Student: The target is bacterial Partition protein C, with this sequence: MAMTEKRATVTVPIVRELASAGAIESVVVRMDEAGQGLIAVIRTAAGERIFSAARTGVRYFQSVDGAISALQVCGLSKFEVDANGWVPRTKRGKQTELDI

The starting nanobody is: QVQLVESGGGLVQAGGSLRLSCAASGFLFDNNIMHWYRQAPGKEREWVAAILSEDDSTHYADSVKGRFTISRDNAKNTVYLQMNSLKPEDTAVYYCNVLQISEDGSTSRYWGQGTQVTVSS

Computed backbone of the complex, before any changes:
Amino acid sequence: MAMTEKRATVTVPIVRELASAGAIESVVVRMDEAGQGLIAVIRTAAGERIFSAARTGVRYFQSVDGAISALQVCGLSKFEVDANGWVPRTKRGKQTELDI
Amino acid sequence: QVQLVESGGGLVQAGGSLRLSCAASGFLFDNNIMHWYRQAPGKEREWVAAILSEDDSTHYADSVKGRFTISRDNAKNTVYLQMNSLKPEDTAVYYCNVLQISEDGSTSRYWGQGTQVTVSS
């Protein structure tokens, strides 16, 4: 049974609004321990929330460039990347597809 | 449509307090963000505070943290800004603003007409 966990999330319109207001304290792009890919963790005075899409929930990125692109649409330009456990896209294409 | 009406502005001595109100009427979506902004003469409009309907979380500009408190009365669709320890630098027209978020993520924004706050030395 797939477990639908209720994770604290935040959608594009809210992130854009908080970023425009200057309320975003930090953004960390990191490998998601529970999912399949990179997530963006948005920190404000109210705590941390995971960047998400309204229709599909948590947004998973398969590249750092993809994560940055989505966050730049929200007006965010400063990020931290925690690369622990992440295989960069250029190396993953060779390794992952060959490892079947 | 949503209409926002601010009230509670006025003249106050430095160190004093004021409470602003923003009454929302019309159809307000459950998912919204209510803001206060301010604009002093000759300056750009500045964000002051926000309260999110989703979780009632509050957010403040550094310049007002610890002095201003945003709150909401859910039954009245009214947002408040309690302003304490007022400084002459807080003199501005204060605007209420709401961003409404639909289920598909589309947004609409509404502004009030503003209420003048003047803090004298």

Tutor: All structures and outcomes here come from computation, not from experimental measurement.

Student: What do the binder substitutions E54I and S102D do?

Tutor: Binder E54 in CDR2 only grazes target I14, and S102 in CDR3 has no steady partner. The candidate scores far below the start, with no reliable binding pose. Those sparse original contacts don't explain the drop.

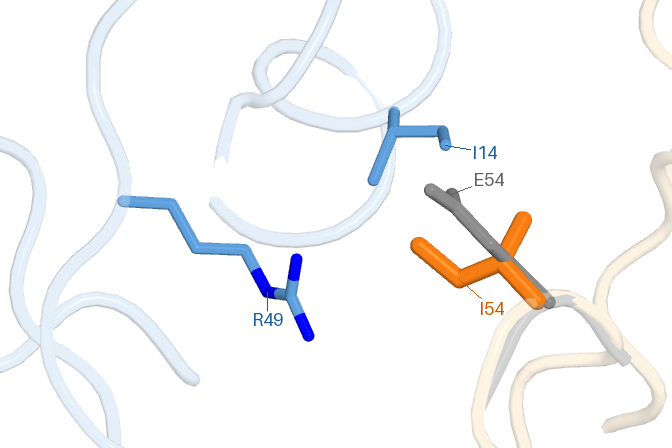
E54I is overlaid on the earlier pose near target I14 and R49, with the old side chain gray, the new one orange and target residues blue. Here and below, any dashes link polar atoms that lie close in one sampled model; the text counts only contacts that most of the models share.

Student: What about N31V and H35R in CDR1?

Tutor: Binder N31 brushes target I14, while H35 rests against target E17 and hydrogen-bonds to it. This pair is predicted to bind far worse, and its placement is uncertain. Arginine complements glutamate in charge, but may be too long for the histidine's space.

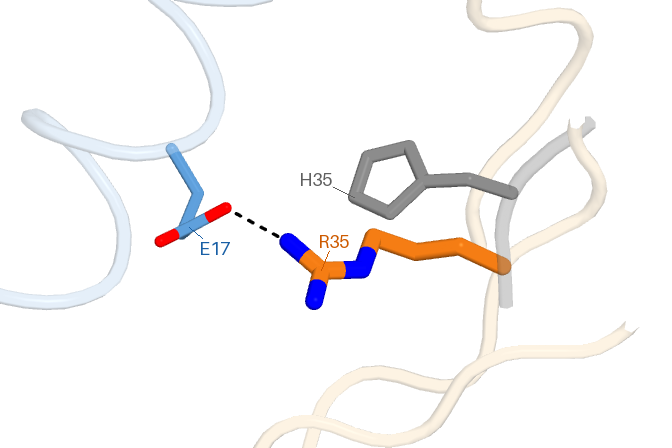
H35R is shown beside target E17.

Student: And D55S with L99R?

Tutor: D55 in CDR2 forms a salt bridge with target R49, and L99 in CDR3 lies against target E17. The substitutions are expected to reduce affinity sharply, and no convincing pose emerges. Serine cannot keep the salt bridge, and arginine may crowd its neighbours; either could be responsible.

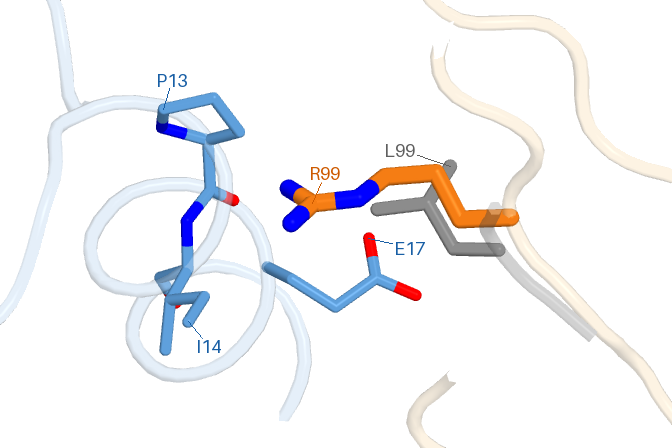
L99R is overlaid on the earlier pose near target P13, I14 and E17.

Student: How do I33Y and D55Y fare?

Tutor: I33 in CDR1 sits against target I14 and E17, and binder D55 pairs with target R49. The candidate scores far below the start and has no dependable pose. The rings may be too bulky, and a charge pair is removed as well.

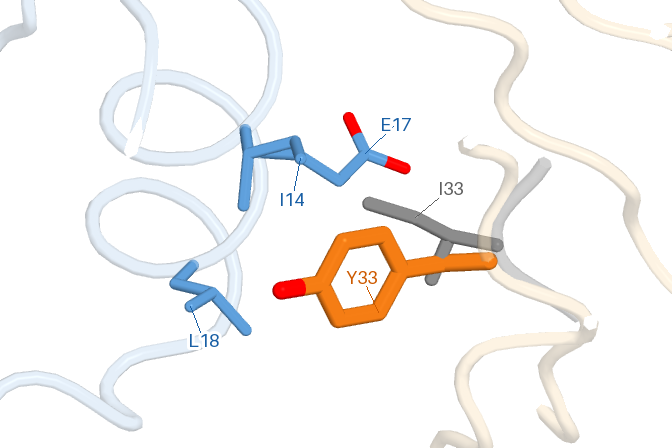
I33Y is overlaid on the earlier pose near target I14, E17 and L18.

Student: What happens with F29S and L52I?

Tutor: F29 in CDR1 makes no steady contact, and L52 in CDR2 just reaches target I14 and L18. This candidate is predicted to bind better and becomes the running best. Binder I52 now nestles against both residues, while S29 stays unengaged and H35 loses its packing against target E17. Isoleucine branches closer to the backbone, which may suit this hydrophobic helix face, though F29S could also contribute.

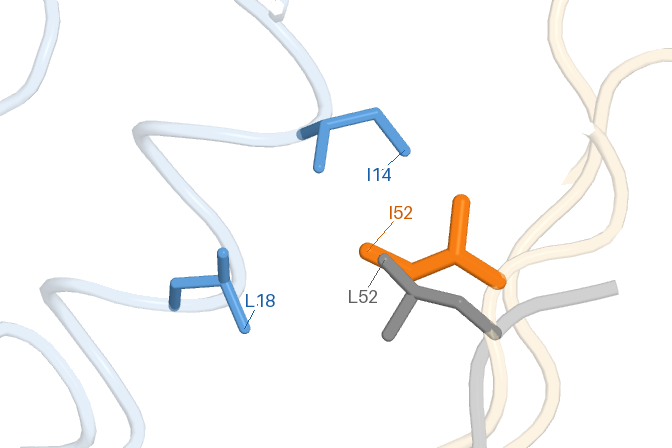
L52I is shown with target I14 and L18.

Student: From there, what about I52R and S57A?

Tutor: Binder I52 covers target I14 and L18, and S57, also in CDR2, skims target A46 and R49. The pair scores far below the running best and cannot be placed reliably. Burying a charge against hydrophobic side chains is a plausible cause.

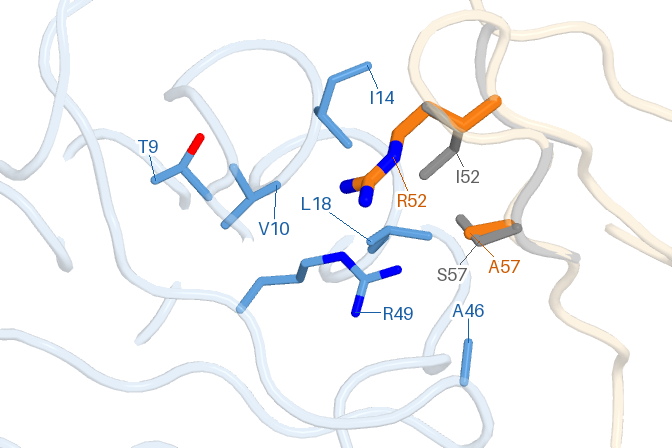
I52R and S57A are overlaid on the earlier pose near target V10, I14, L18, A46 and R49.

Student: What do S102T and S108K do in CDR3?

Tutor: Neither serine touches the target steadily. Predicted binding is essentially unchanged, so the running best stays. The new side chains also find no partner, which probably explains the indifference.

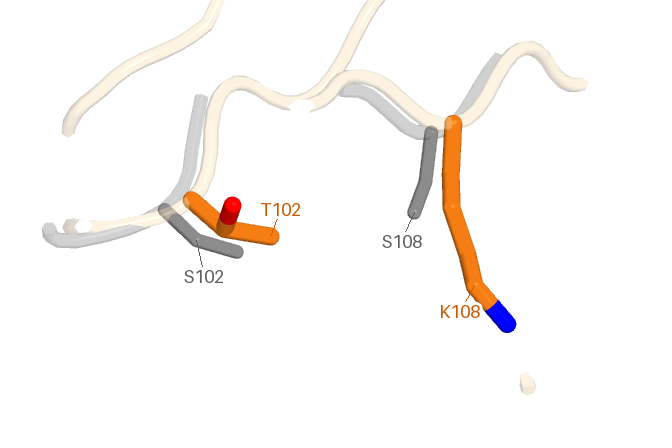
S102T and S108K are shown with no target residue close enough to draw.

Student: And E54D with S106T?

Tutor: In the running best, neither E54 nor the CDR3 residue S106 has a steady contact. Together the substitutions are expected to enhance affinity, and both are carried forward. Binder D54 forms a salt bridge with R55 in a target loop, while T106 remains free. That arginine also gains a salt bridge and backbone hydrogen bond from binder D30, plus packing from binder N31. The shorter acid may help it settle against CDR1, although E54D is not tested alone.

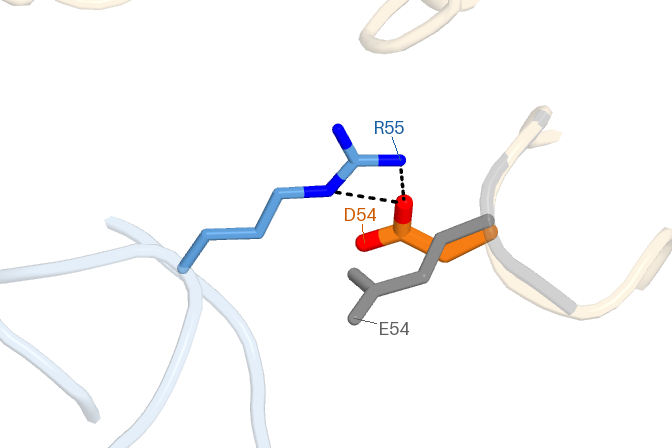
E54D is shown with target R55.

Student: How about D55S and R109W?

Tutor: Both original residues make salt bridges: binder D55 to target R49, and R109 in CDR3 to target E17. The candidate is predicted to bind far worse, with no trustworthy pose. Neither replacement is charged, which suggests that at least one of those bridges matters.

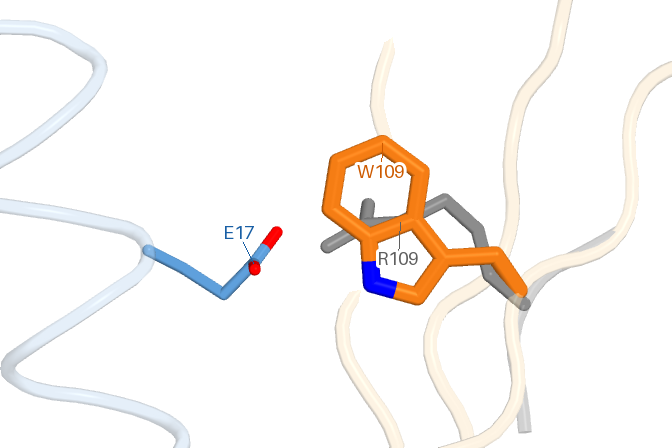
R109W is overlaid on the earlier pose beside target E17.

Student: What comes of N32Y and S57W?

Tutor: N32 in CDR1 lacks a steady partner, and binder S57 only skims target A46 and R49. This candidate scores above the running best and replaces it. Binder W57 spreads across target V10, L18, T44, A46 and R49, and hydrogen-bonds to the backbone of that alanine. Binder Y32 stays unengaged, so the likely gain is the indole, which covers surface beyond serine's reach while offering a hydrogen-bond donor.

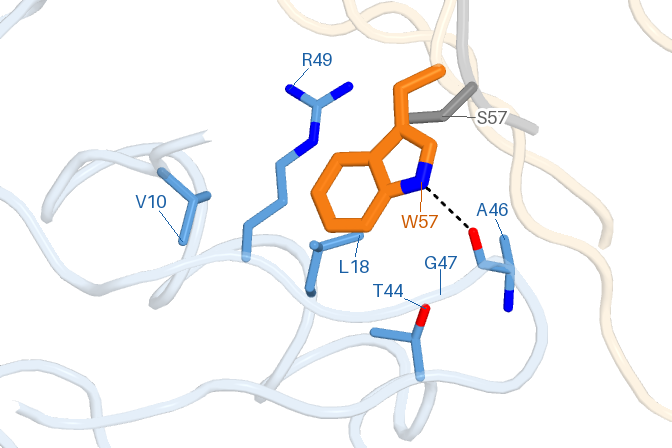
S57W is shown among target V10, L18, T44, A46, G47 and R49.

Student: What about D54I with I101R?

Tutor: In the current model, binder D54 merely grazes target R49, and I101 in CDR3 leans on target P13 and I14. The pair is expected to reduce affinity greatly. Binder I54 has no steady contact, R101 lies near the likewise positive target R55, and binder D30 and N31 lose their hold on that residue. Repulsion and lost hydrophobic packing probably both hurt, and removing the acid may add to it.

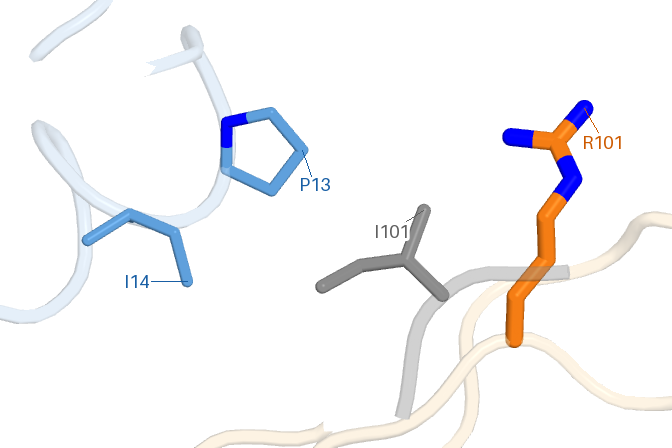
I101R is shown with target P13 and I14.

Student: And S29L with W57S?

Tutor: Binder S29 has no steady contact, whereas W57 covers the patch around target V10, L18 and A46. The result scores below the running best. Binder L29 finds no partner and S57 hardly reaches target A46. Framework W47 also loses target A23, and binder I52 loses target L18. Since binder Y32 is still present, this supports tryptophan as the source of the earlier gain.

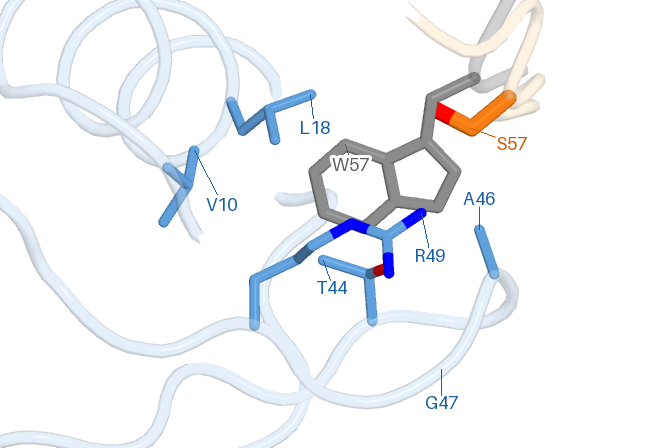
W57S is shown among target V10, L18, T44, A46, G47 and R49.

Student: How do I52L and L99K fare?

Tutor: Binder I52 contacts target I14 and L18, and binder L99 contacts target E17. The candidate is predicted to bind far worse. Binder K99 keeps that packing and adds a salt bridge to target E17, but L52 retains only target I14, and binder D30 and N31 let go of target R55. The new charge pair apparently cannot repay the losses elsewhere.

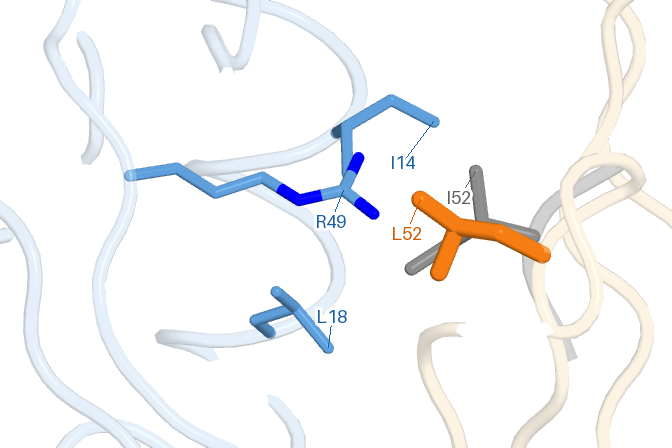
I52L is shown with target I14, L18 and R49.

Student: What if L99K comes with T107W?

Tutor: Binder L99 rests on target E17, and T107 in CDR3 on target P13. This also scores far below the running best. Both contacts survive and the lysine again bridges to target E17, yet binder D30 loses its bonds to target R55 and binder I52 loses target L18. Lysine is the shared suspect, perhaps shifting how the binder sits, though it never appears alone.

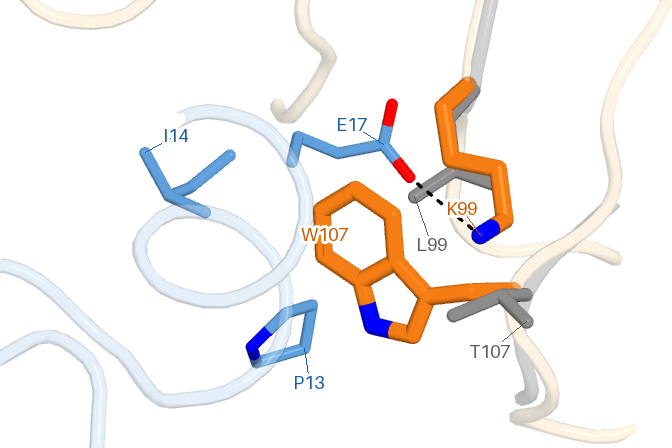
L99K and T107W are shown with target P13, I14 and E17.

Student: What about I33Y and H59I?

Tutor: Binder I33 meets target I14 and E17, while H59 in CDR2 lies against target L18 and T44. The substitutions are expected to reduce affinity steeply, leaving the pose uncertain. Both candidates with binder Y33 fare badly, suggesting a space too tight for tyrosine, but each carries another change at the interface.

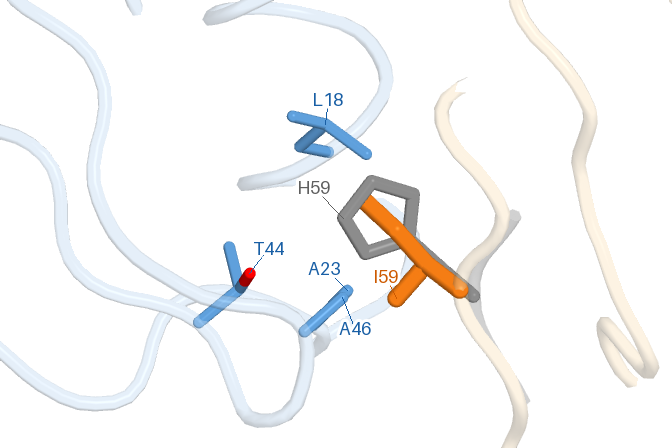
H59I is shown with target L18, A23, T44 and A46.

Student: And I52F with W57E?

Tutor: Binder I52 and W57 together cover the largely nonpolar surface around target V10, I14 and L18. This candidate is predicted to bind far worse and has no settled pose. Glutamate puts a charge where the indole lay, and phenylalanine may overfill the neighbouring space.

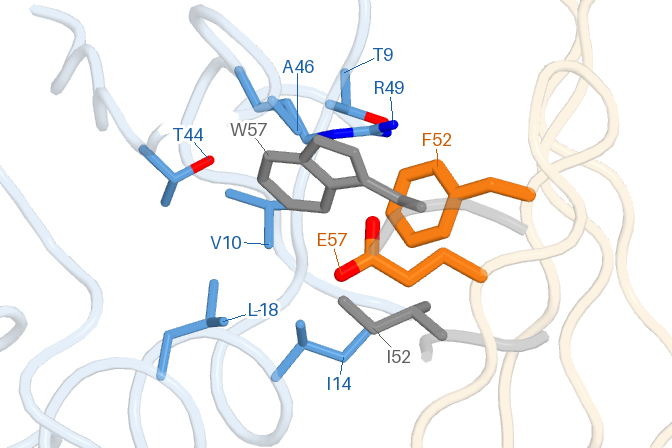
W57E and I52F are overlaid on the earlier pose near target V10, I14, L18, T44, A46 and R49.

Student: What do D30N and L99Y do?

Tutor: D30 in CDR1 holds target R55 through a salt bridge and a backbone hydrogen bond, and binder L99 touches target E17. The pair scores below the running best. Binder N30 only brushes the arginine. Binder Y99 still meets target E17, but W57 loses packing against target A46, and T107 against target P13. The missing charge and the added bulk could each contribute.

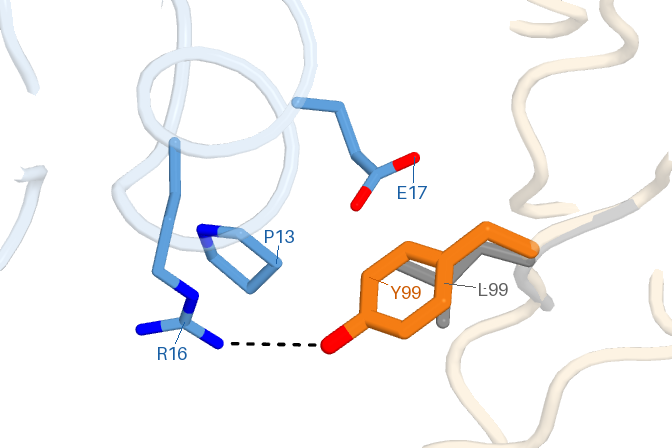
L99Y is shown with target P13, R16 and E17.

Student: How about I52L with D54E?

Tutor: Binder I52 lies against target I14 and L18, and binder D54 grazes target R49. The candidate scores about level with the running best, which is kept. Binder L52 touches only target I14, and E54 has no steady partner. Binder D30 loses its backbone bond to target R55, and W57 loses target V10. The contacts don't explain why this costs so little. It suggests that both reversions are tolerable here, and points further toward L99K in the earlier pairing with I52L.

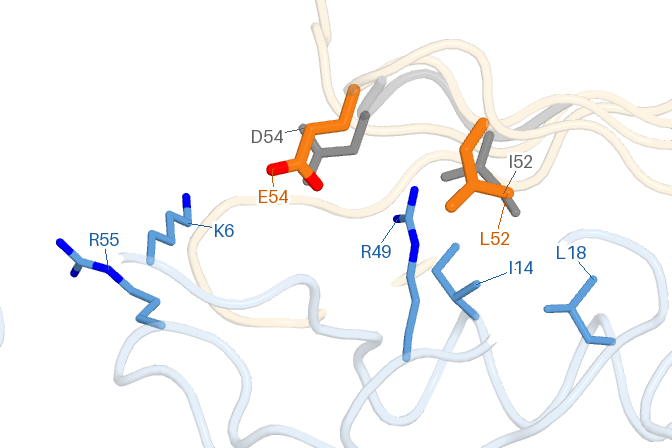
I52L and D54E are shown with target K6, I14, L18, R49 and R55.

Student: Which design is best overall?

Tutor: The one carrying F29S, N32Y, L52I, E54D, S57W and S106T. It is predicted to bind far better than the start, with a confidently modelled interface. Its sequence is: QVQLVESGGGLVQAGGSLRLSCAASGFLSDNYIMHWYRQAPGKEREWVAAIISDDDWTHYADSVKGRFTISRDNAKNTVYLQMNSLKPEDTAVYYCNVLQISEDGTTSRYWGQGTQVTVSS

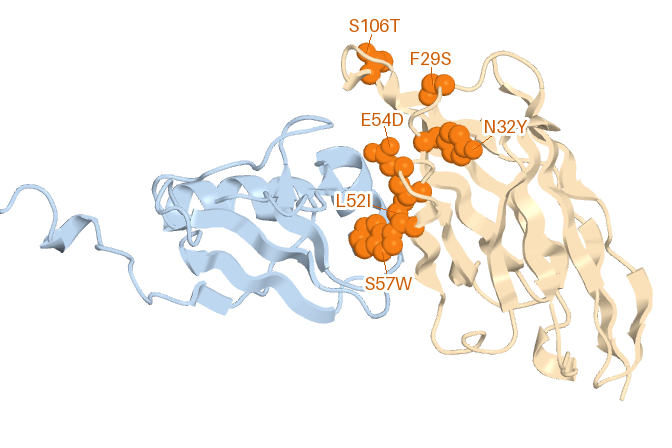
The final complex is shown with the target pale blue, the binder pale orange and side chains that differ from the start as orange spheres.

Student: What does this target want from a binder?

Tutor: The predictions favor a hydrophobic centre flanked by matched charges. Binder I33, I52 and I101 supply aliphatic side chains for the target helix at P13, I14 and L18. Tryptophan at binder position 57 covers the adjoining patch and bonds to the backbone of target A46. Around them, binder W47 meets target A21 and A23, binder H59 meets target L18 and T44, and binder T107 meets target P13.

For the charges, the models favor acids at binder positions 30 and 55, near target R55 and R49 respectively, although the latter bridge is absent from the final model. Target E17 is best served by a hydrogen bond from binder H35, a salt bridge from binder R109 and packing from binder L99.

Because the substitutions come in pairs, individual blame is tentative. Still, the predictions argue against charges at binder positions 52, 57, 99 and 101, aromatic rings at 33, 52 and 99, isoleucine at 54, and any new contact that comes at the expense of the hold on target R55.